Editing a nanobody against the ribonuclease VapC

A methionine near the end of a helix stood out at this site on the bacterial ribonuclease VapC, with the starting nanobody's CDR1 and CDR2 both resting against it. All the structures and binding effects described here came from prediction, and none was measured.

Target sequence: MIVLDTNIVSEVMRPQPSASVLAWLNQQINHHLFITSVSIAEIGYGLRVLADGQRRKLLQSRFEQFIAQGFEYRILSFDNASARVYADIMGHRKEMGCPMSFPDAQIAAITRTHNSKLATRNIKDFQFCGLDLTNPFG

Starting nanobody: QVQLVESGGALVQPGGSLRLSCAASGFTFGAFATRWYRQAPGKEREWVAGMGFIDDSTSYEDSVKGRFTISRDDARNTVYLQMNSLKPEDTAVYYCNVLIGNNYWGQGTQVTVSS

Computed backbone of the complex, before any changes:
Amino acid sequence: MIVLDTNIVSEVMRPQPSASVLAWLNQQINHHLFITSVSIAEIGYGLRVLADGQRRKLLQSRFEQFIAQGFEYRILSFDNASARVYADIMGHRKEMGCPMSFPDAQIAAITRTHNSKLATRNIKDFQFCGLDLTNPFG
Amino acid sequence: QVQLVESGGALVQPGGSLRLSCAASGFTFGAFATRWYRQAPGKEREWVAGMGFIDDSTSYEDSVKGRFTISRDDARNTVYLQMNSLKPEDTAVYYCNVLIGNNYWGQGTQVTVSS
């Protein structure tokens, strides 16, 4: 089980993804790729703040289809179990002098709760969280 | 089940034109970035053109810019590659590609450009 952070989800939406990301995805034939409700919230907000009109409605509809068709049962929520793990991660990061943003700490907590790898471009942002990290960008 | 089926490959003379089609089932193209790749004999598969999800932005490999155009028909759930001013070096098997949690490829369609 590999959880994709928001930056990796955004990369797969591009017309030409990084060659390293594409090669990494081809190596994942036997793995299940998951996203979090936090990444859905982040991307959804980015769409919601676009200018009101037909374009925004179209992009919101496309995003709903991306979620439903691409990740139907592979969405992990920030729930009661993850909330307890979040407290531990945030506490430890504070002790290390390396505080995290709330979204990053939530993604880290969800990932650790499910004993999963996290795929991220920003390896340093997730240090000291008790995570197995990989950077598809190389 | 996600399926991609390419068609429209043919033998053409240099300077000729072809339109490739990629028909999809099991998903809707409008929700995903869509790409064309090609593989010449003895070569690795290379990216040719892509259409982004968010803004329908298009991007092209340098050697095909101005000659190839990617487009999408949402009503037919089909992506096209219009290829103009074809050259012998465009000879390859052409594949369409979509990324939906997994990396999906069609079977390919053969394009041959020779006199």

Numbering is sequential along each chain, with no antibody scheme. That methionine was the target's M13. Every edit was to the binder, made on the best design so far.

Carrying G26R in CDR1, the first candidate was predicted to bind about like the starting design. The glycine had only grazed the target's Q69, and the arginine did no more, so its charge apparently found no partner. The edit was dropped.

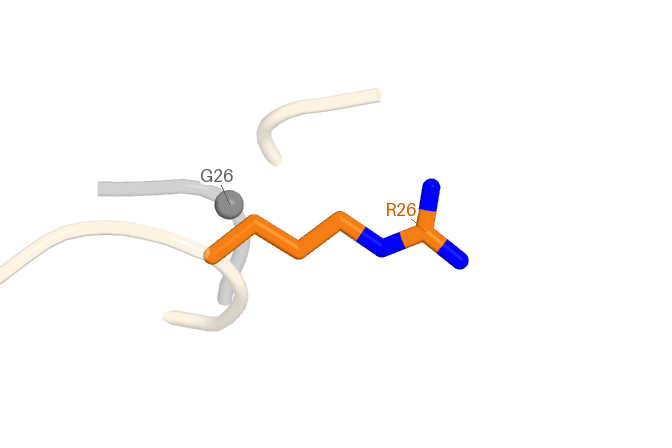
G26R, with no target residue near enough to draw; close-ups show old side chains in gray, new ones in orange and target residues in blue. These views use one predicted model apiece and draw its polar contacts as dashes; some don't hold up in repeat predictions, and the text doesn't count them.

The I100T/G101F candidate's predicted affinity was roughly maintained. In CDR3, F101 reached the target's hydrophobic L4, V12, L33 and F71, while T100 gave up the isoleucine's packing on the target's G70. A gain and a loss may have cancelled, but the edits were not tested separately. Neither was kept.

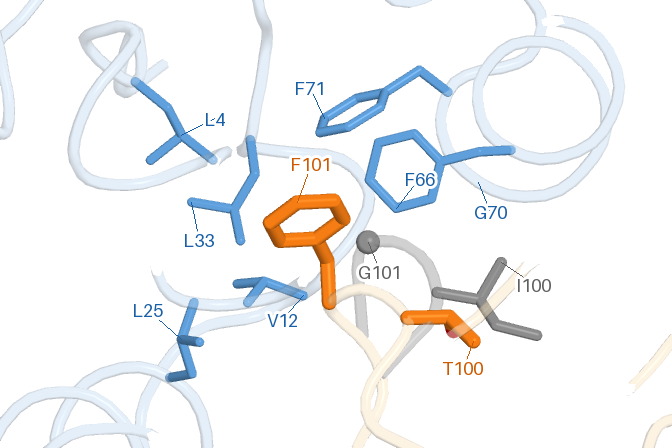
I100T/G101F with target residues including L4, V12, L33, G70 and F71.

With G50S in CDR2, predicted binding got worse, and the edit was discarded. The glycine had sat just within reach of the target's P15. The serine version could not be placed reliably on the target, so no contacts were available to explain the drop.

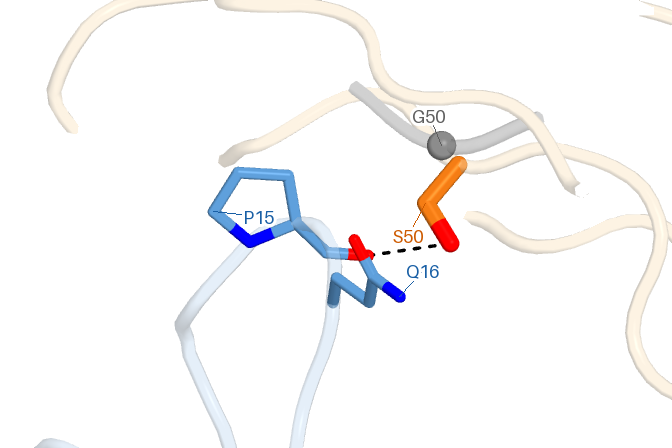
G50S beside the target's P15 and Q16.

Next came G30S/N103L, a predicted improvement that became the best design so far. In CDR3, N103 had hydrogen-bonded to the target's N26, whereas leucine lay against L22, L25 and N26, a largely greasy helix face. In CDR1, S30 lost the glycine's backbone hydrogen bond to the target's R62. This candidate alone could not show which edit mattered.

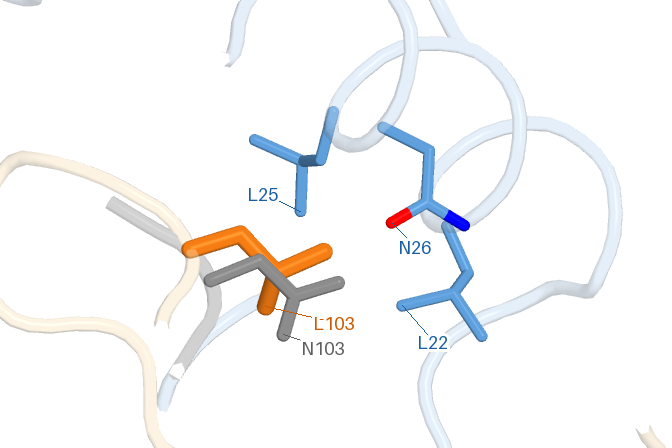
N103L against the target's L22, L25 and N26.

Carrying N102S, the binder was expected to bind much like the best design so far. This CDR3 asparagine had brushed the target's Q28, I29, H31, H32 and R74, and the shorter serine made no lasting contact. Those light touches seemed to be worth little at this stage. N102 stayed.

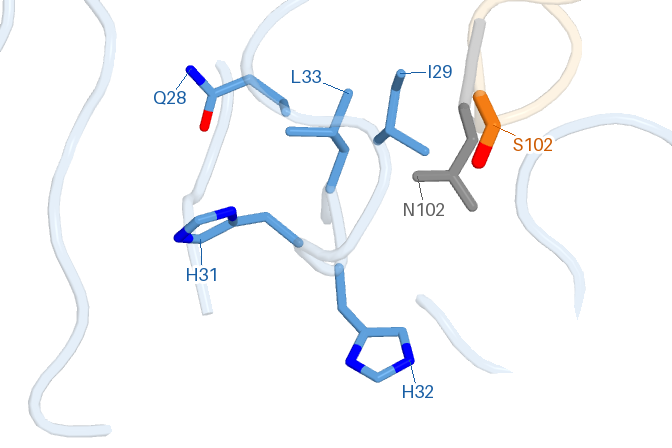
N102S near the target's Q28, I29, H31, H32 and L33.

The F32L/G52L candidate's computed affinity fell sharply, and both edits were rejected. F32 in CDR1 had covered the target's F66, Q69 and G70, while G52 in CDR2 lay close to M13, R14 and P15. No trustworthy complex emerged. Losing the aromatic ring, crowding the glycine's position, or both could have been responsible.

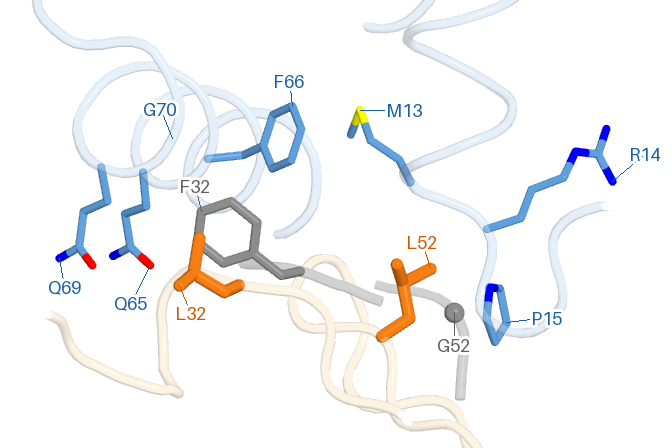
F32L/G52L with the target's M13, R14, P15, Q65, F66, Q69 and G70.

When it came to A33T in CDR1, modelled binding got worse. Alanine had rested on the target's M13; threonine added a hydrogen bond to its backbone and touched R14 and P15. However, the binder's S59 came off P15, and its G101 lost a backbone hydrogen bond to G70. The larger side chain probably shifted the fit, and alanine was retained.

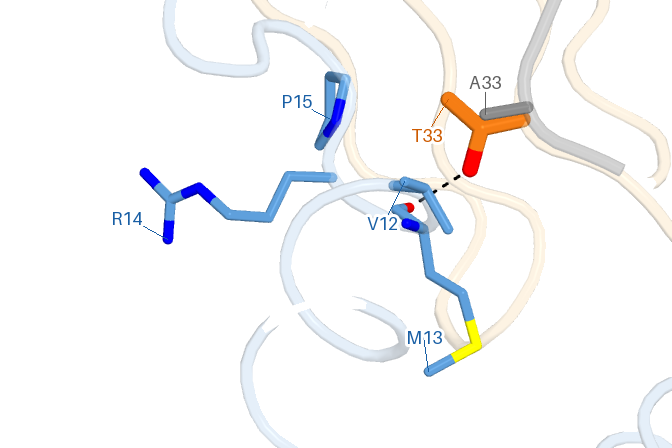
A33T beside the target's V12, M13, R14 and P15.

The reversal L103N brought no clear predicted change from the best design so far. Asparagine recovered its hydrogen bond to the target's N26 and gave up the packing on L22 and L25, while the bond between the binder's G101 and the target's G70 disappeared. Leucine was thus not clearly the source of the earlier gain. That pointed toward G30S, although its contacts offered no explanation. L103 remained.

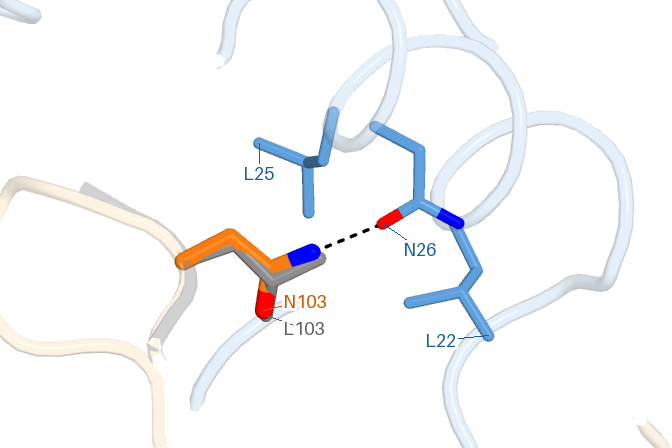
L103N with the target's L22, L25 and N26.

Carrying G52N, the binder was predicted to bind worse than the best design so far. Asparagine pressed on the target's P15, which glycine had only skimmed, and the binder's S59 lost its own contact with that proline. There seemed to be little room for a side chain here, so glycine stayed.

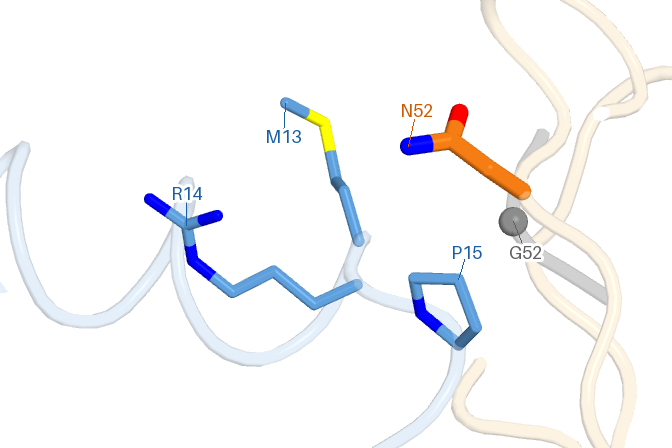
G52N next to the target's M13, R14 and P15.

The A33V candidate's predicted affinity decreased steeply, and it was set aside. Where alanine had nestled against the target's M13, valine yielded no dependable binding arrangement. Threonine and valine both branch close to the backbone, which suggested a space too tight for either.

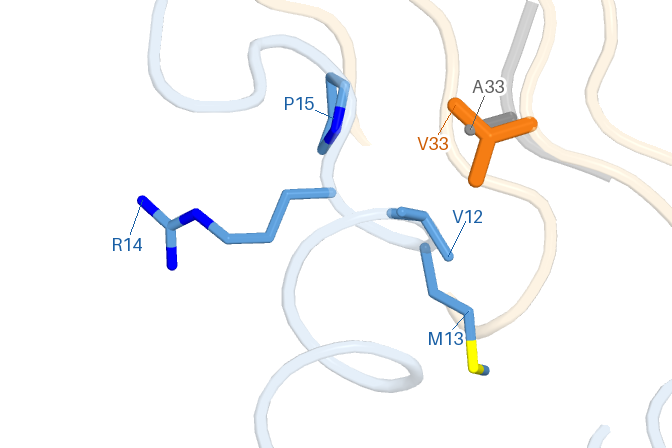
A33V with the target's V12, M13, R14 and P15.

With F53L in CDR2, predicted binding got better, and the edit was carried forward. Leucine kept the phenylalanine's packing on the target's M13, R62 and F66, along with the backbone hydrogen bond to R62. A backbone-to-backbone bond with M13, seen in the starting design, also returned, and the binder's I54 reached the target's L47. The smaller hydrophobic side chain plausibly let the loop settle closer.

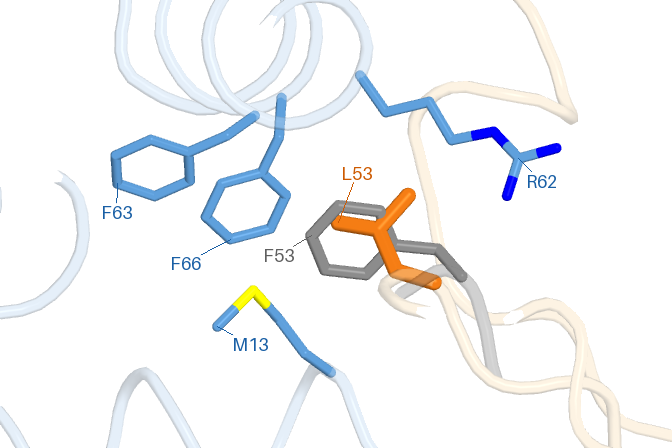
F53L among the target's M13, R62, F63 and F66.

For I54L/I100V, the prediction was a large improvement, giving a new best design so far. In CDR2, isoleucine had contacted the target's M13 and L47, and leucine extended this to L59 and F63, perhaps because it branches farther from the backbone. V100, like the isoleucine before it, only grazed Q69 and G70, but the nearby binder residue N102 gained hydrogen bonds to the target's R74 and the backbone of H31. Either edit, or both, could have produced the gain.

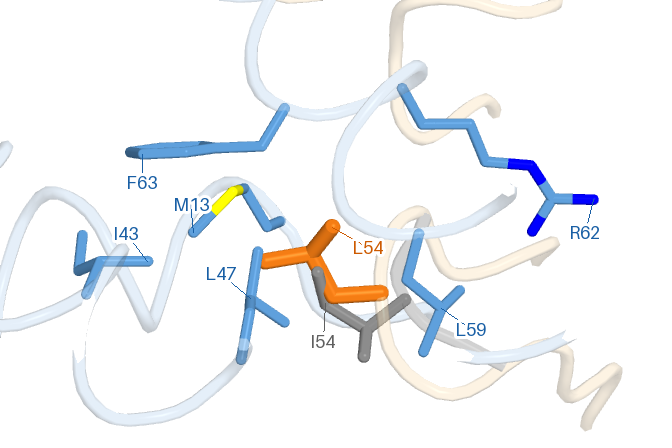
I54L with the target's M13, I43, L47, L59, R62 and F63.

Carrying S59D in CDR2, the binder was modelled as binding about like the best design so far. Serine and aspartate both leaned on the target's P15, and the new charge formed no salt bridge. The edit was not adopted.

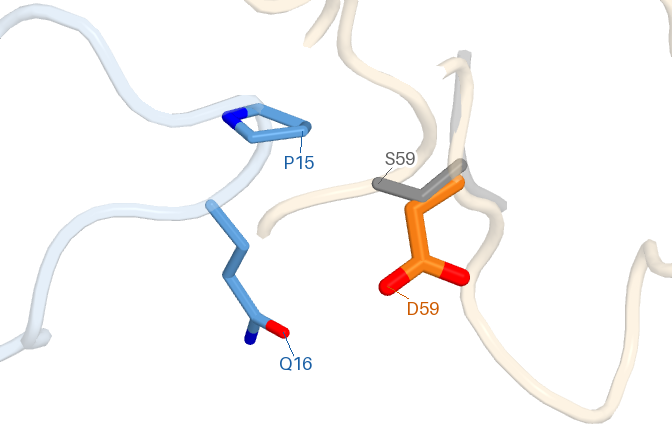
S59D near the target's P15 and Q16.

The G52V candidate's expected affinity dropped heavily. Valine sat on the target's P15, where glycine had left clearance. The binder's L53 lost its backbone bond to M13 and its packing on R62, and D56 lost a salt bridge to the target's R55. As with asparagine, added bulk seemed to displace CDR2, and glycine was kept.

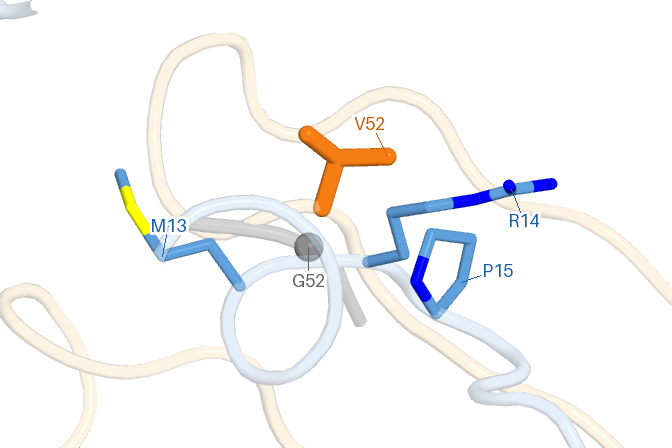
G52V beside the target's M13, R14 and P15.

As for L99F in CDR3, predicted binding got better, and this became the best design so far. Leucine had touched the target's V12 and L25; phenylalanine held both and reached L33, F66 and F71. Filling that hydrophobic patch with a ring apparently outweighed the loss of the binder's F32 and G101 contacts with G70 and its S59 contact with P15.

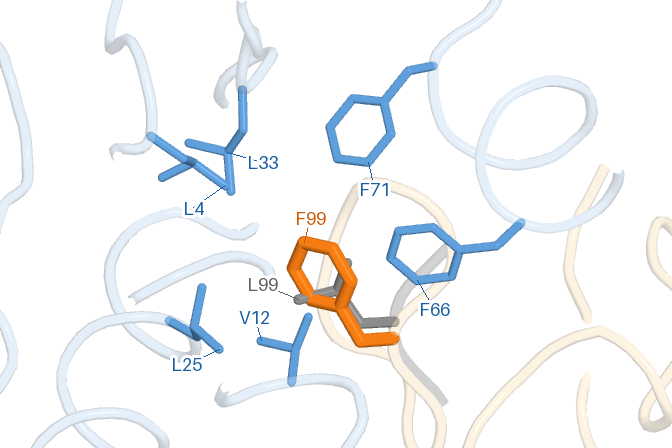
L99F among the target's L4, V12, L25, L33, F66 and F71.

The A33D/V100Y pair was a large predicted regression, and neither edit survived. Aspartate lost the alanine's packing on the target's M13 and put a charge beside nonpolar side chains. Tyrosine, unlike valine, lay firmly on the target's Q69 and G70 and bonded to the Q69 backbone, but the binder's T28 lost its hydrogen bonds to Q69. Earlier results at position 33 made aspartate a suspect, without clearing tyrosine.

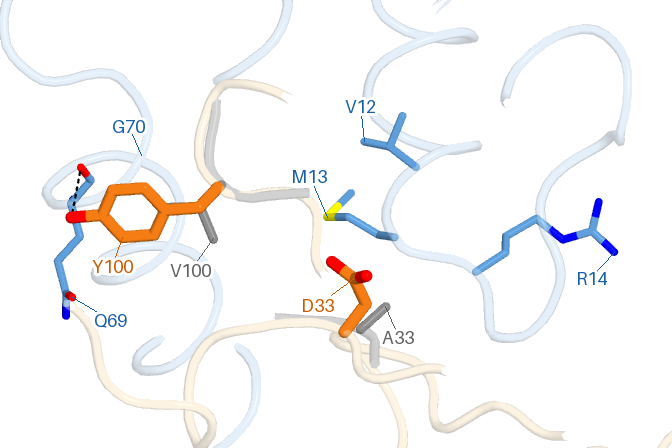
A33D/V100Y with the target's V12, M13, R14, Q69 and G70.

Carrying G50S, now on the updated background, the binder was again predicted to bind worse than the best design so far. Serine packed on the target's P15 and bonded to its backbone, going well beyond glycine's light touch. However, the binder's framework residue W47 lost those same interactions, and A33 came off M13. The serine seemed to compete with a useful neighbour, and it was dropped.

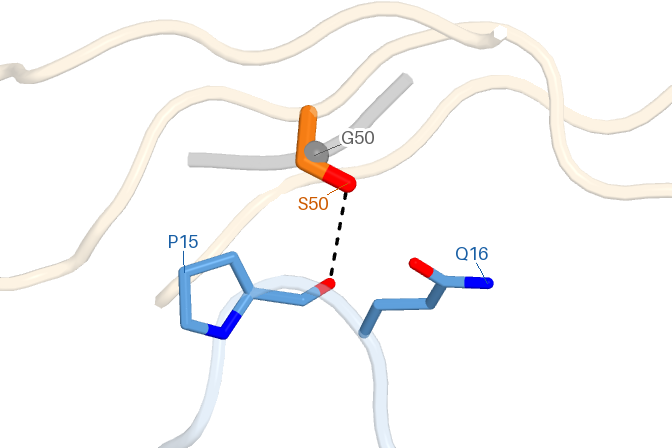
G50S against the target's P15 and Q16.

The overall best was G30S/F53L/I54L/L99F/I100V/N103L, predicted to bind far better than the starting nanobody, with a confidently modelled interface.

Final nanobody: QVQLVESGGALVQPGGSLRLSCAASGFTFSAFATRWYRQAPGKEREWVAGMGLLDDSTSYEDSVKGRFTISRDDARNTVYLQMNSLKPEDTAVYYCNVFVGNLYWGQGTQVTVSS

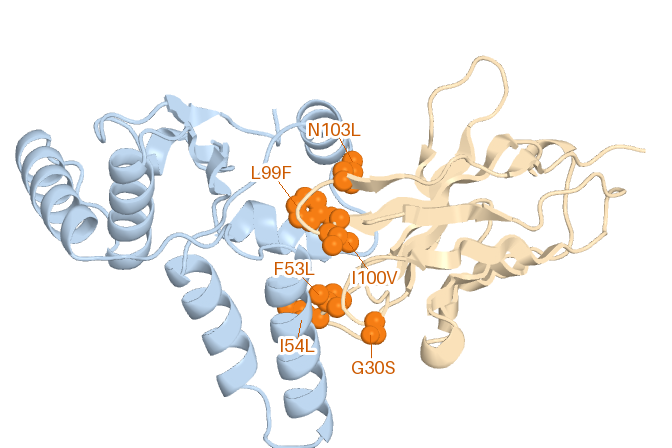
The final complex, with the target in pale blue, the binder in pale orange and side chains that differ from the start as orange spheres.

For this target, the predictions favored hydrophobic side chains of the right shape in two places. Around the target's M13 and L47, that meant leucine at binder position 53 and probably at 54, though the latter was never tested alone. Over the target's V12, L25, L33, F66 and F71, it meant phenylalanine at 99. Binder position 103 accepted leucine or asparagine.

The favored design also retained the binder's F32 on F66, T28 bonded to Q69, D56 paired with R55 and R62, R35 and W47 bonded to the backbone between V12 and P15, and Y37 on L22. None of these was edited alone, so their individual worth remained unknown.

What the predictions disfavored was bulk against the target's M13 to P15 stretch. Every candidate that replaced the binder's A33, G50 or G52 fared worse, even when it gained a hydrogen bond, so alanine and the two glycines were the preferred residues there. Extra charge at binder position 26 or 59 brought no predicted benefit.